# A Helical Minibinder Against Phosphoserine Phosphatase

The target was a phosphoserine phosphatase from Microbacteriaceae, an enzyme that removes the phosphate from phosphoserine to give serine. Its binding site spanned several helices and loops, mixing nonpolar side chains with charged groups and exposed backbone. All structures and binding outcomes described here were computed rather than measured.

Target sequence: MSGAHTPLLVVLDVDSTLSNEEGIDELACAAGPDVAEQVAAITRRAMAGEMDFATSLEQRIAVLKGLPSSVIEDAKRRVTATAGARELVDAVHQAGGIVCAVSGGFHELVDDLLSSLGVDHWRANRLEVSSGVLTGSLQGELIDALAKARWLQHWAQQWGAARTVAIGDGANDLDMMAAADVSIGFVPKLLVRQHATHCIDTRDVSHAIELLGLERA

Starting binder sequence: SESPQEKYNRILREFIASQRKLLGVKEKALAATSSPEEKAELEAQHKVLAYDSLGIFQRRVAAIK

Modelled complex:
């Protein structure tokens, strides 16, 4: 095996961490109030512990079946970078590190944003589109909590990372956080706060720079 | 080279470990708070996570060849 290639791997969640928005909600809003309410109802059941994440995601995407793919472009325009995201990516790169992202959101909404931020690699869900309309299905891998941890481990092994960091806000990031050497809760849910190595309590992710002992670029 | 039964046993063990970890995380968080509202939030978050872990287990078992 080749030796270590990078001193630092930082893996972040995207929706509500590197981006301000939840992609499924932006898609639903772009589709109109009836679709938004159907999606919200499914979300409320999941938040009540009545269905698992994967089932909830599949059902919410199914509500989008038949909508024109233009709703993707409308939602994409509403996705914005979290404050301090560029600064964090630049600081990691200046230290010789690699930044990756893994998300239960959608490539179609976040790819341009992540590319513009300088994120090196990422994985998210993919929306299936046929003949200009959403089919109501995912294409390819479903990104759940296990998948997030597996991608972190994969990238750590691929680049021989000397130190791994996971950053996220939600309970579905706990497995990824446990797999990392250091975890940072970003405006975290209460359960995540008690588990994470560090927490950031404002929506400026560049506070991770100081927590990780990095220099601002 | 892992048999189907060996895969199932490993996946089951990982699921049990996941459930124990989630309960432990919740118990530590509950011990750190006295607020009834925060305790209710922690219980709700744990319930969601326990369901998600079960869903992962079920999908992994279903994928055994």
């Amino acid at each position: 095996m080749s030796g270590a290639h990078t001193p630092l791997l930082v893996v972040l969640d995207v929706d509500s961490t590197l981006s301000n928005e939840e992609g499924i909600d932006e898609l639903a809003c772009a589709a109109g109030p009836d679709v938004a309410e159907q999606v919200a109802a499914i979300t409320r059941r999941a938040m009540a512990g009545e269905m698992d994440f994967a089932t909830s995601l599949e059902q919410r995407i199914a509500v989008l079946k038949g909508l024109p793919s233009s709703v993707i472009e409308d939602a994409k325009r509403r996705v914005t970078a979290t404050a301090g995201a560029r600064e964090l990516v630049d600081a990691v790169h200046q230290a010789g590190g690699i930044v990756c992202a893994v998300s239960g959101g959608f490539h179609e909404l976040v790819d341009d944003l992540l590319s513009s931020l300088g994120v090196d690699h990422w994985r998210a869900n993919r929306l299936e589109v046929s003949s200009g309309v959403l089919t109501g299905s995912l294409q390819g891998e479903l990104i759940d909590a296990l998948a997030k941890a597996r991608w972190l481990q994969h990238w750590a092994q691929q680049w021989g990372a000397a130190r791994t960091v996971a950053i996220g806000d939600g309970a579905n990031d706990l497995d990824m956080m446990a797999a990392a050497d250091v975890s940072i809760g970003f405006v975290p849910k209460l359960l995540v706060r008690q588990h994470a190595t560090h927490c950031i309590d404002t929506r400026d992710v560049s506070h991770a720079i100081e927590l990780l002992g990095l220099e601002r670029a | 080279s892992e048999s189907p039964q060996e895969k199932y046993n490993r996946i089951l063990r990982e699921f049990i470990a996941s459930q124990r970890k989630l309960l432990g995380v919740k118990e530590k968080a509950l011990a750190a708070t006295s607020s009834p509202e925060e305790k209710a939030e922690l219980e709700a978050q744990h319930k969601v996570l326990a369901y998600d872990s079960l869903g992962i287990f079920q999908r992994r078992v279903a994928a055994i060849k």

The binder's first helix lay against target Leu191 and Gln194. Its second ran from target Leu190, past target Met47 and Phe53, toward target Glu58 and Leu146. Every mutation was made in the binder, on the best design so far.

## The middle of the interface

The first design changed Lys26 to Ala and Gln45 to Leu. Lys26 had only grazed target Leu191, whereas Gln45 had rested against that residue and hydrogen-bonded to its backbone. With these mutations, interaction with the target was predicted to be strongly disfavoured. No reliable binding pose emerged. Leucine may have fitted poorly beside the polar backbone, but neither mutation could be blamed alone.

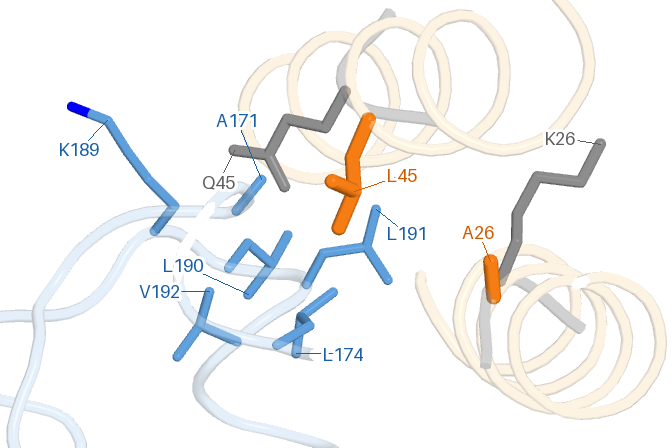
Gln45 to Leu and Lys26 to Ala, overlaid on the earlier pose near target Leu190 and Leu191, with old side chains gray, new ones orange and target residues blue. These views use one predicted model apiece and draw its polar contacts as dashes; the text goes by what most predictions agree on, which may be fewer bonds.

The next design changed Tyr51 to Gln, replacing a ring that lay against target Gly49. The variant showed essentially unchanged predicted binding and was not carried forward. Glutamine met target Met51 and Asp52 instead, suggesting that this loop did not require an aromatic partner.

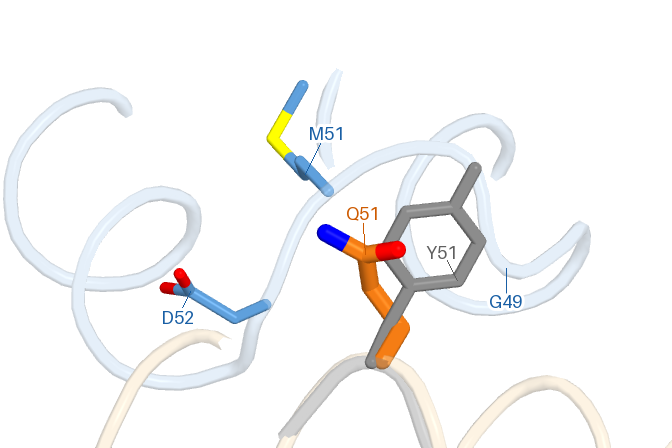
Tyr51 to Gln beside target Gly49, Met51 and Asp52.

Mutating Gln45 to Arg replaced the amide bonded to the backbone of target Leu191 with a longer, charged group. In the model, this variant seemed to bind far less strongly than the starting design, still the best so far. It could not be placed with confidence, perhaps because arginine was too large for the space.

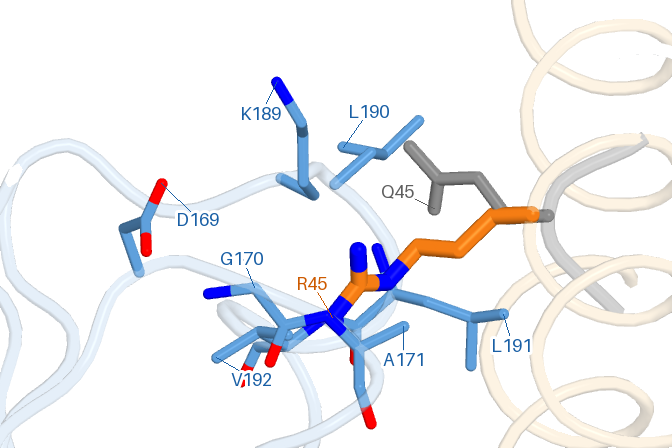
Gln45 to Arg, overlaid on the earlier pose near target Ala171, Lys189 and Leu191.

## The helices bearing target Leu174 and Leu190

The binder was next altered by mutating Lys21 to Phe in its first helix, where lysine had made glancing contact with target Leu174, Asp175 and Ala178. Its predicted grip was thereby greatly tightened, and this became the best design so far. The ring settled against target Leu174, Ala178 and His195, probably covering this largely nonpolar patch better than a flexible, charged chain could.

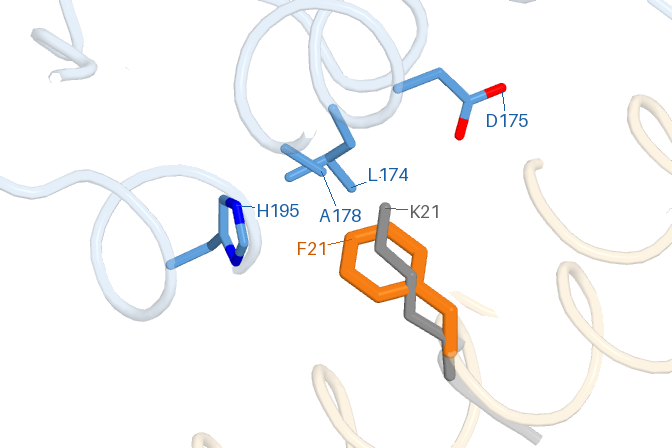
Lys21 to Phe among target Leu174, Asp175, Ala178 and His195.

With Phe21 retained, Glu38 to Asp was combined with Leu42 to Tyr. Both original residues had touched target Leu190, and Leu42 also met target Leu191. Interaction was computed to be strongly disfavoured. Tyr42 kept both leucine contacts and added a hydrogen bond to target Gln194, while Asp38 scarcely reached target Leu190. These contacts did not readily explain so large a loss.

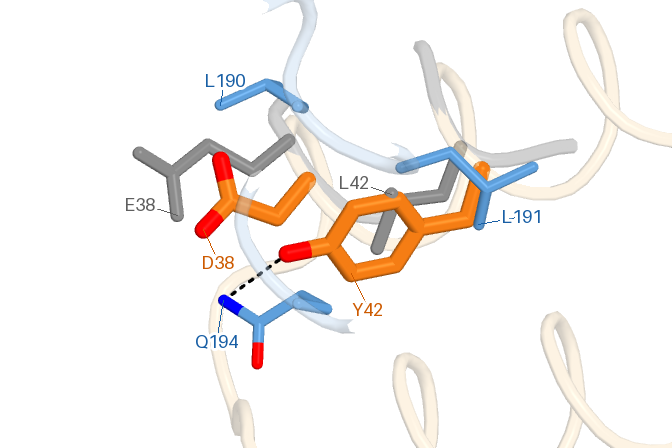
Leu42 to Tyr and Glu38 to Asp near target Leu190, Leu191 and Gln194.

## The acidic edge

Mutating Gly55 to Arg added a long side chain where the binder had only brushed target Asp52. The variant showed reduced predicted binding. Binder Arg55 and Arg59 both formed salt bridges with target Asp52, but the binder's own Asp52 now lay near that negative charge and lost its packing against target Phe53. These costs may have outweighed the new ion pairs.

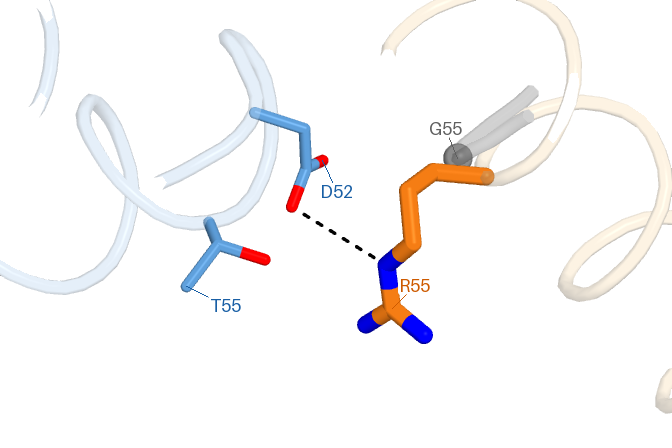
Gly55 to Arg beside target Asp52 and Thr55.

Another design changed Arg59 to His. Arginine had lain against target Ala54 and formed a salt bridge with target Glu58. The modelled variant appeared to bind far less strongly than the best design so far. Histidine touched target Ala54 and Leu142 and hydrogen-bonded to target Glu58, probably a poor substitute for the charge pair. Among other shifts, binder Ile56 lost contact with target Leu146, while binder Glu14 gained a salt bridge with target Arg150.

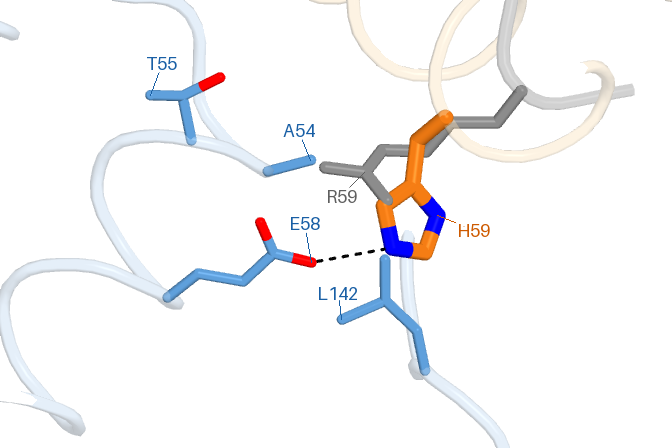
Arg59 to His near target Ala54, Glu58 and Leu142.

## The target's leucine surfaces

Mutating Phe21 to Ile replaced the ring lying on target Leu174, Ala178 and His195 with a branched chain. The predicted grip was thereby loosened. Of those partners, isoleucine kept only Ala178, and new polar contacts from binder Ser18 to target Asp175 and binder Arg60 to target Asp144 did not compensate. The patch apparently rewarded the ring's breadth as well as its nonpolar character.

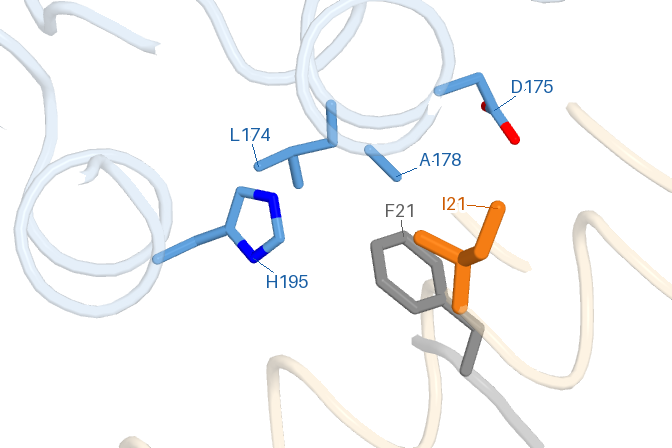
Phe21 to Ile among target Leu174, Ala178 and His195.

Lys28 to Val was then paired with His46 to Trp. The old residues had just skimmed target Gln194 and Leu191, respectively. In this variant, interaction was predicted to be strongly disfavoured, and no dependable pose was found. Tryptophan may have crowded the interface, or valine may have destabilized its helix, but their effects were not separated.

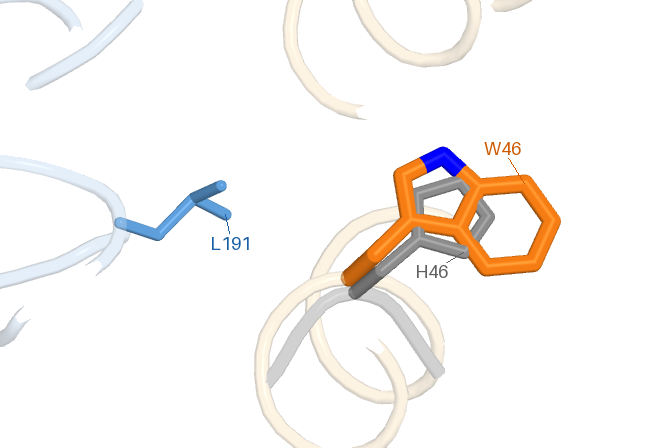
His46 to Trp beside target Leu191.

A further design combined Leu42 to Glu with Arg60 to Val. Leu42 had nestled against target Leu190 and Leu191, while Arg60 lay on target Leu146, near the like charge of target Arg150. The variant showed greatly reduced predicted binding, and its placement was uncertain. Burying a carboxylate against leucines is generally costly, although losing arginine's reach could also have mattered.

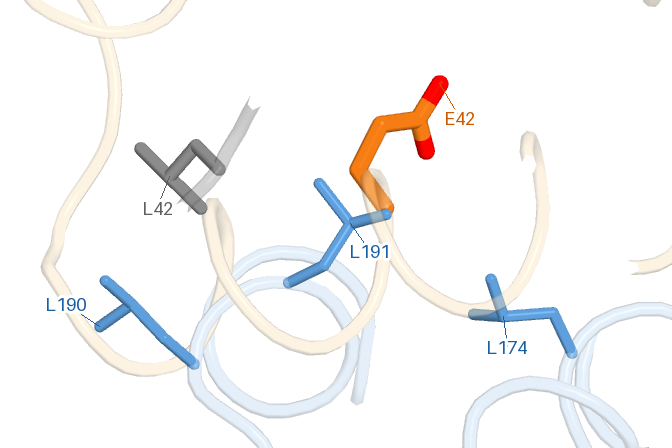
Leu42 to Glu, overlaid on the earlier pose near target Leu174, Leu190 and Leu191.

Lys26 to Ile and Arg60 to Asp together replaced a faint contact with target Leu191 and a fuller one with target Leu146, near target Arg150. By prediction, this variant bound far less strongly than the best design so far. With no trustworthy pose, the cause remained unclear. Any attraction between aspartate and target Arg150 was apparently insufficient.

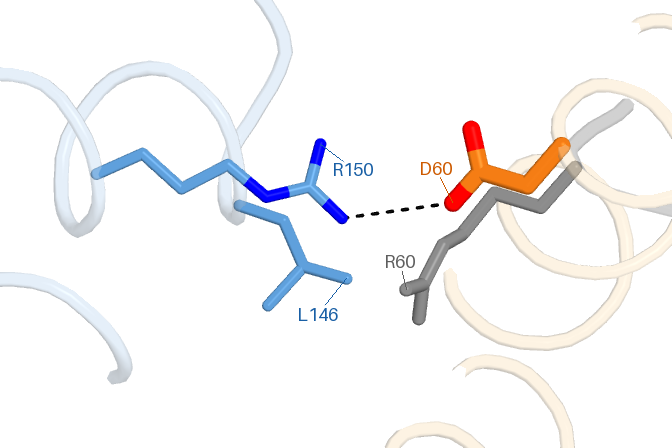
Arg60 to Asp near target Leu146 and Arg150.

The binder was then altered by Gln45 to Ser, shortening the residue that touched target Leu191 and bonded to its backbone. Its computed grip stayed about the same, so glutamine was retained. Serine kept the packing without the hydrogen bond. That bond therefore seemed dispensable, and the earlier losses more likely reflected arginine's bulk or charge and either leucine's fit or its accompanying mutation.

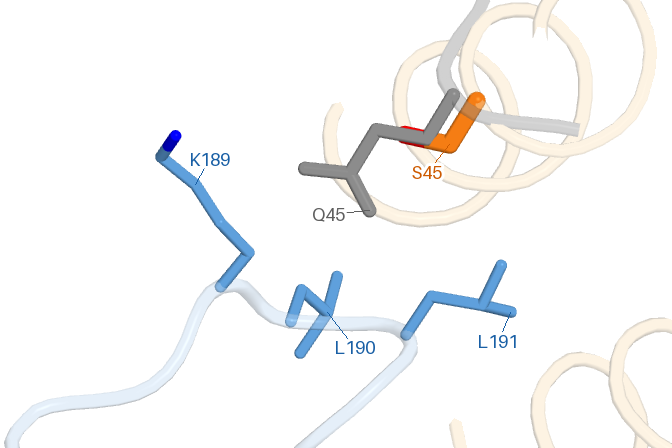
Gln45 to Ser beside target Lys189, Leu190 and Leu191.

## Around target Met47, Gly49 and Ala171

Glu38 to Asp was next paired with Tyr51 to Leu. Glu38 had touched target Leu190, and in the best design so far Tyr51 lay along the target loop from Gly49 to Asp52. Interaction was predicted to be favoured, and both mutations were carried forward. Asp38 still met target Leu190, while Leu51 covered target Gly49, Met51 and Asp52. The contacts did not reveal which mutation helped, but the result cast suspicion on Tyr42 in the earlier pairing with Asp38.

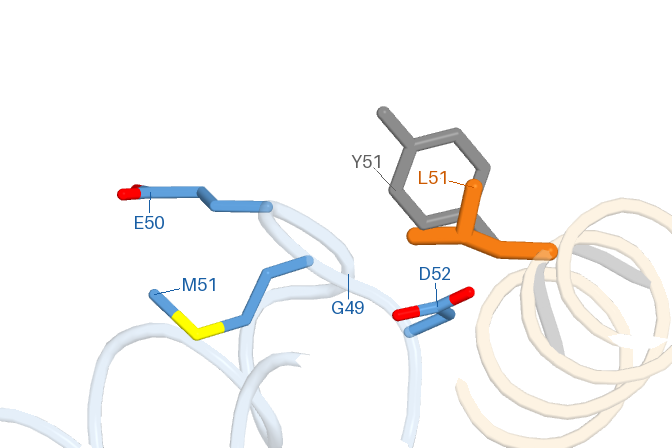
Tyr51 to Leu along target Gly49, Glu50, Met51 and Asp52.

On that background, Leu49 to Ala trimmed a side chain that had pressed against target Ala171. The variant showed improved predicted binding and became the best design so far. Alanine hardly reached target Ala171, but binder Val25 gained contact with target Leu174. Removing bulk may have let the first helix settle more closely.

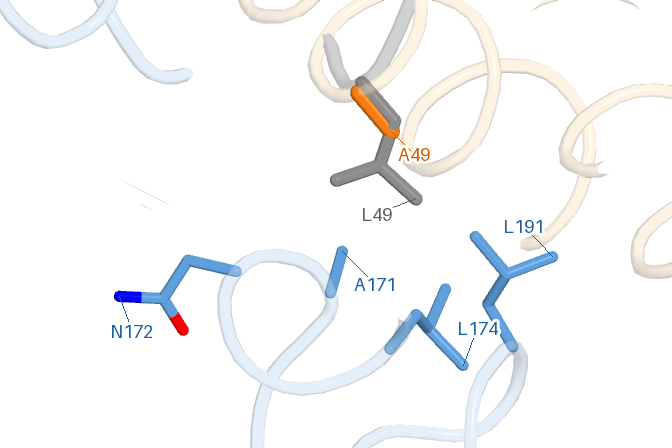
Leu49 to Ala near target Ala171, Leu174 and Leu191.

Val48 to Leu was then combined with Arg59 to Asp. Val48 had touched target Met47, while Arg59 met target Ala54 and paired with target Glu58. The modelled variant seemed to bind far less strongly than the best design so far. Leu48 kept its partner, but Asp59 lost the salt bridge and only grazed target Ala54. Charge reversal was the likelier cause, consistent with the histidine result, though it was not tested alone.

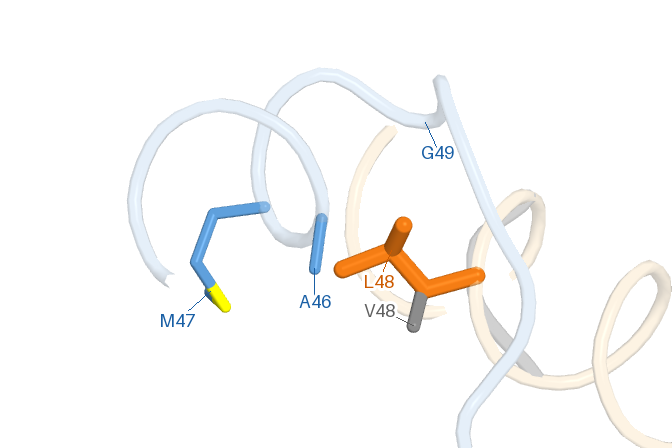
Val48 to Leu beside target Ala46, Met47 and Gly49.

Mutating Val48 to Gly removed the side chain resting on target Met47. The predicted grip remained much as it was, and valine was kept. Glycine made no consistent target contact, while binder Lys28 gained packing against target Gln194. Either valine contributed little or the new contact offset its loss.

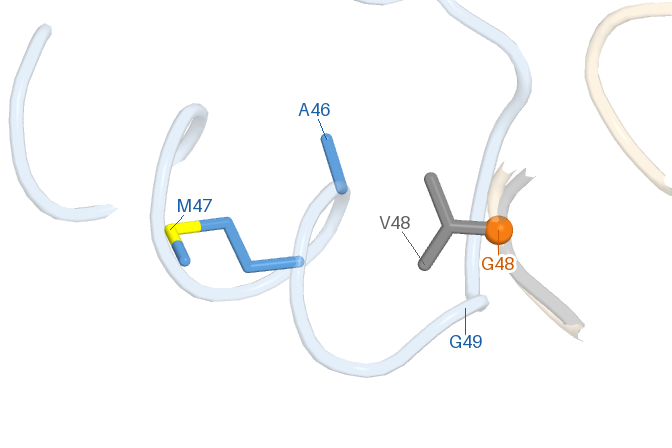
Val48 to Gly beside target Ala46, Met47 and Gly49.

## The interface as a whole

The best design overall carried Lys21 to Phe, Glu38 to Asp, Leu49 to Ala and Tyr51 to Leu. It was predicted to bind far better than the start, with a confidently modelled interface.

Final binder sequence: SESPQEKYNRILREFIASQRFLLGVKEKALAATSSPEDKAELEAQHKVAALDSLGIFQRRVAAIK

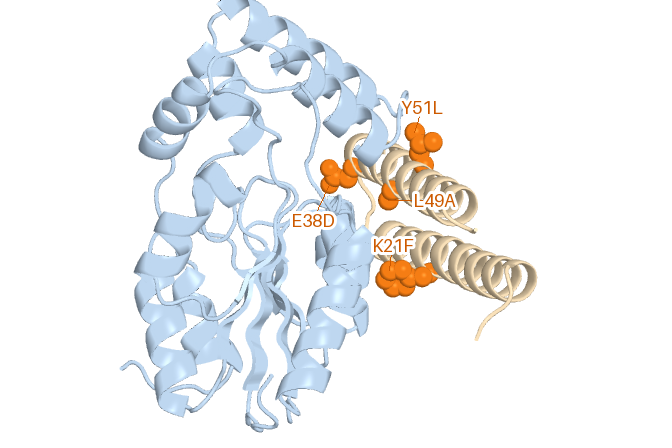
The final complex, with the target pale blue, the binder pale orange and side chains differing from the start as orange spheres.

The predictions favoured a broad aromatic ring at binder position 21, against target Leu174, Ala178 and His195, and a long, positive side chain at position 59, reaching target Glu58. They preferred alanine to leucine at position 49 and favoured Asp38 and Leu51 as a pair. Position 45 accepted neutral, polar glutamine or serine, and position 48 tolerated losing its side chain.

Retaining binder Leu42 against target Leu190 and Leu191, and binder Arg60 against target Leu146, also appeared prudent, although that evidence came only from paired mutations. The predictions argued against arginine at binder position 45 or 55, isoleucine at 21, and giving up the positive charge at 59. Added hydrogen bonds or salt bridges were no assurance of better predicted binding when existing packing was lost.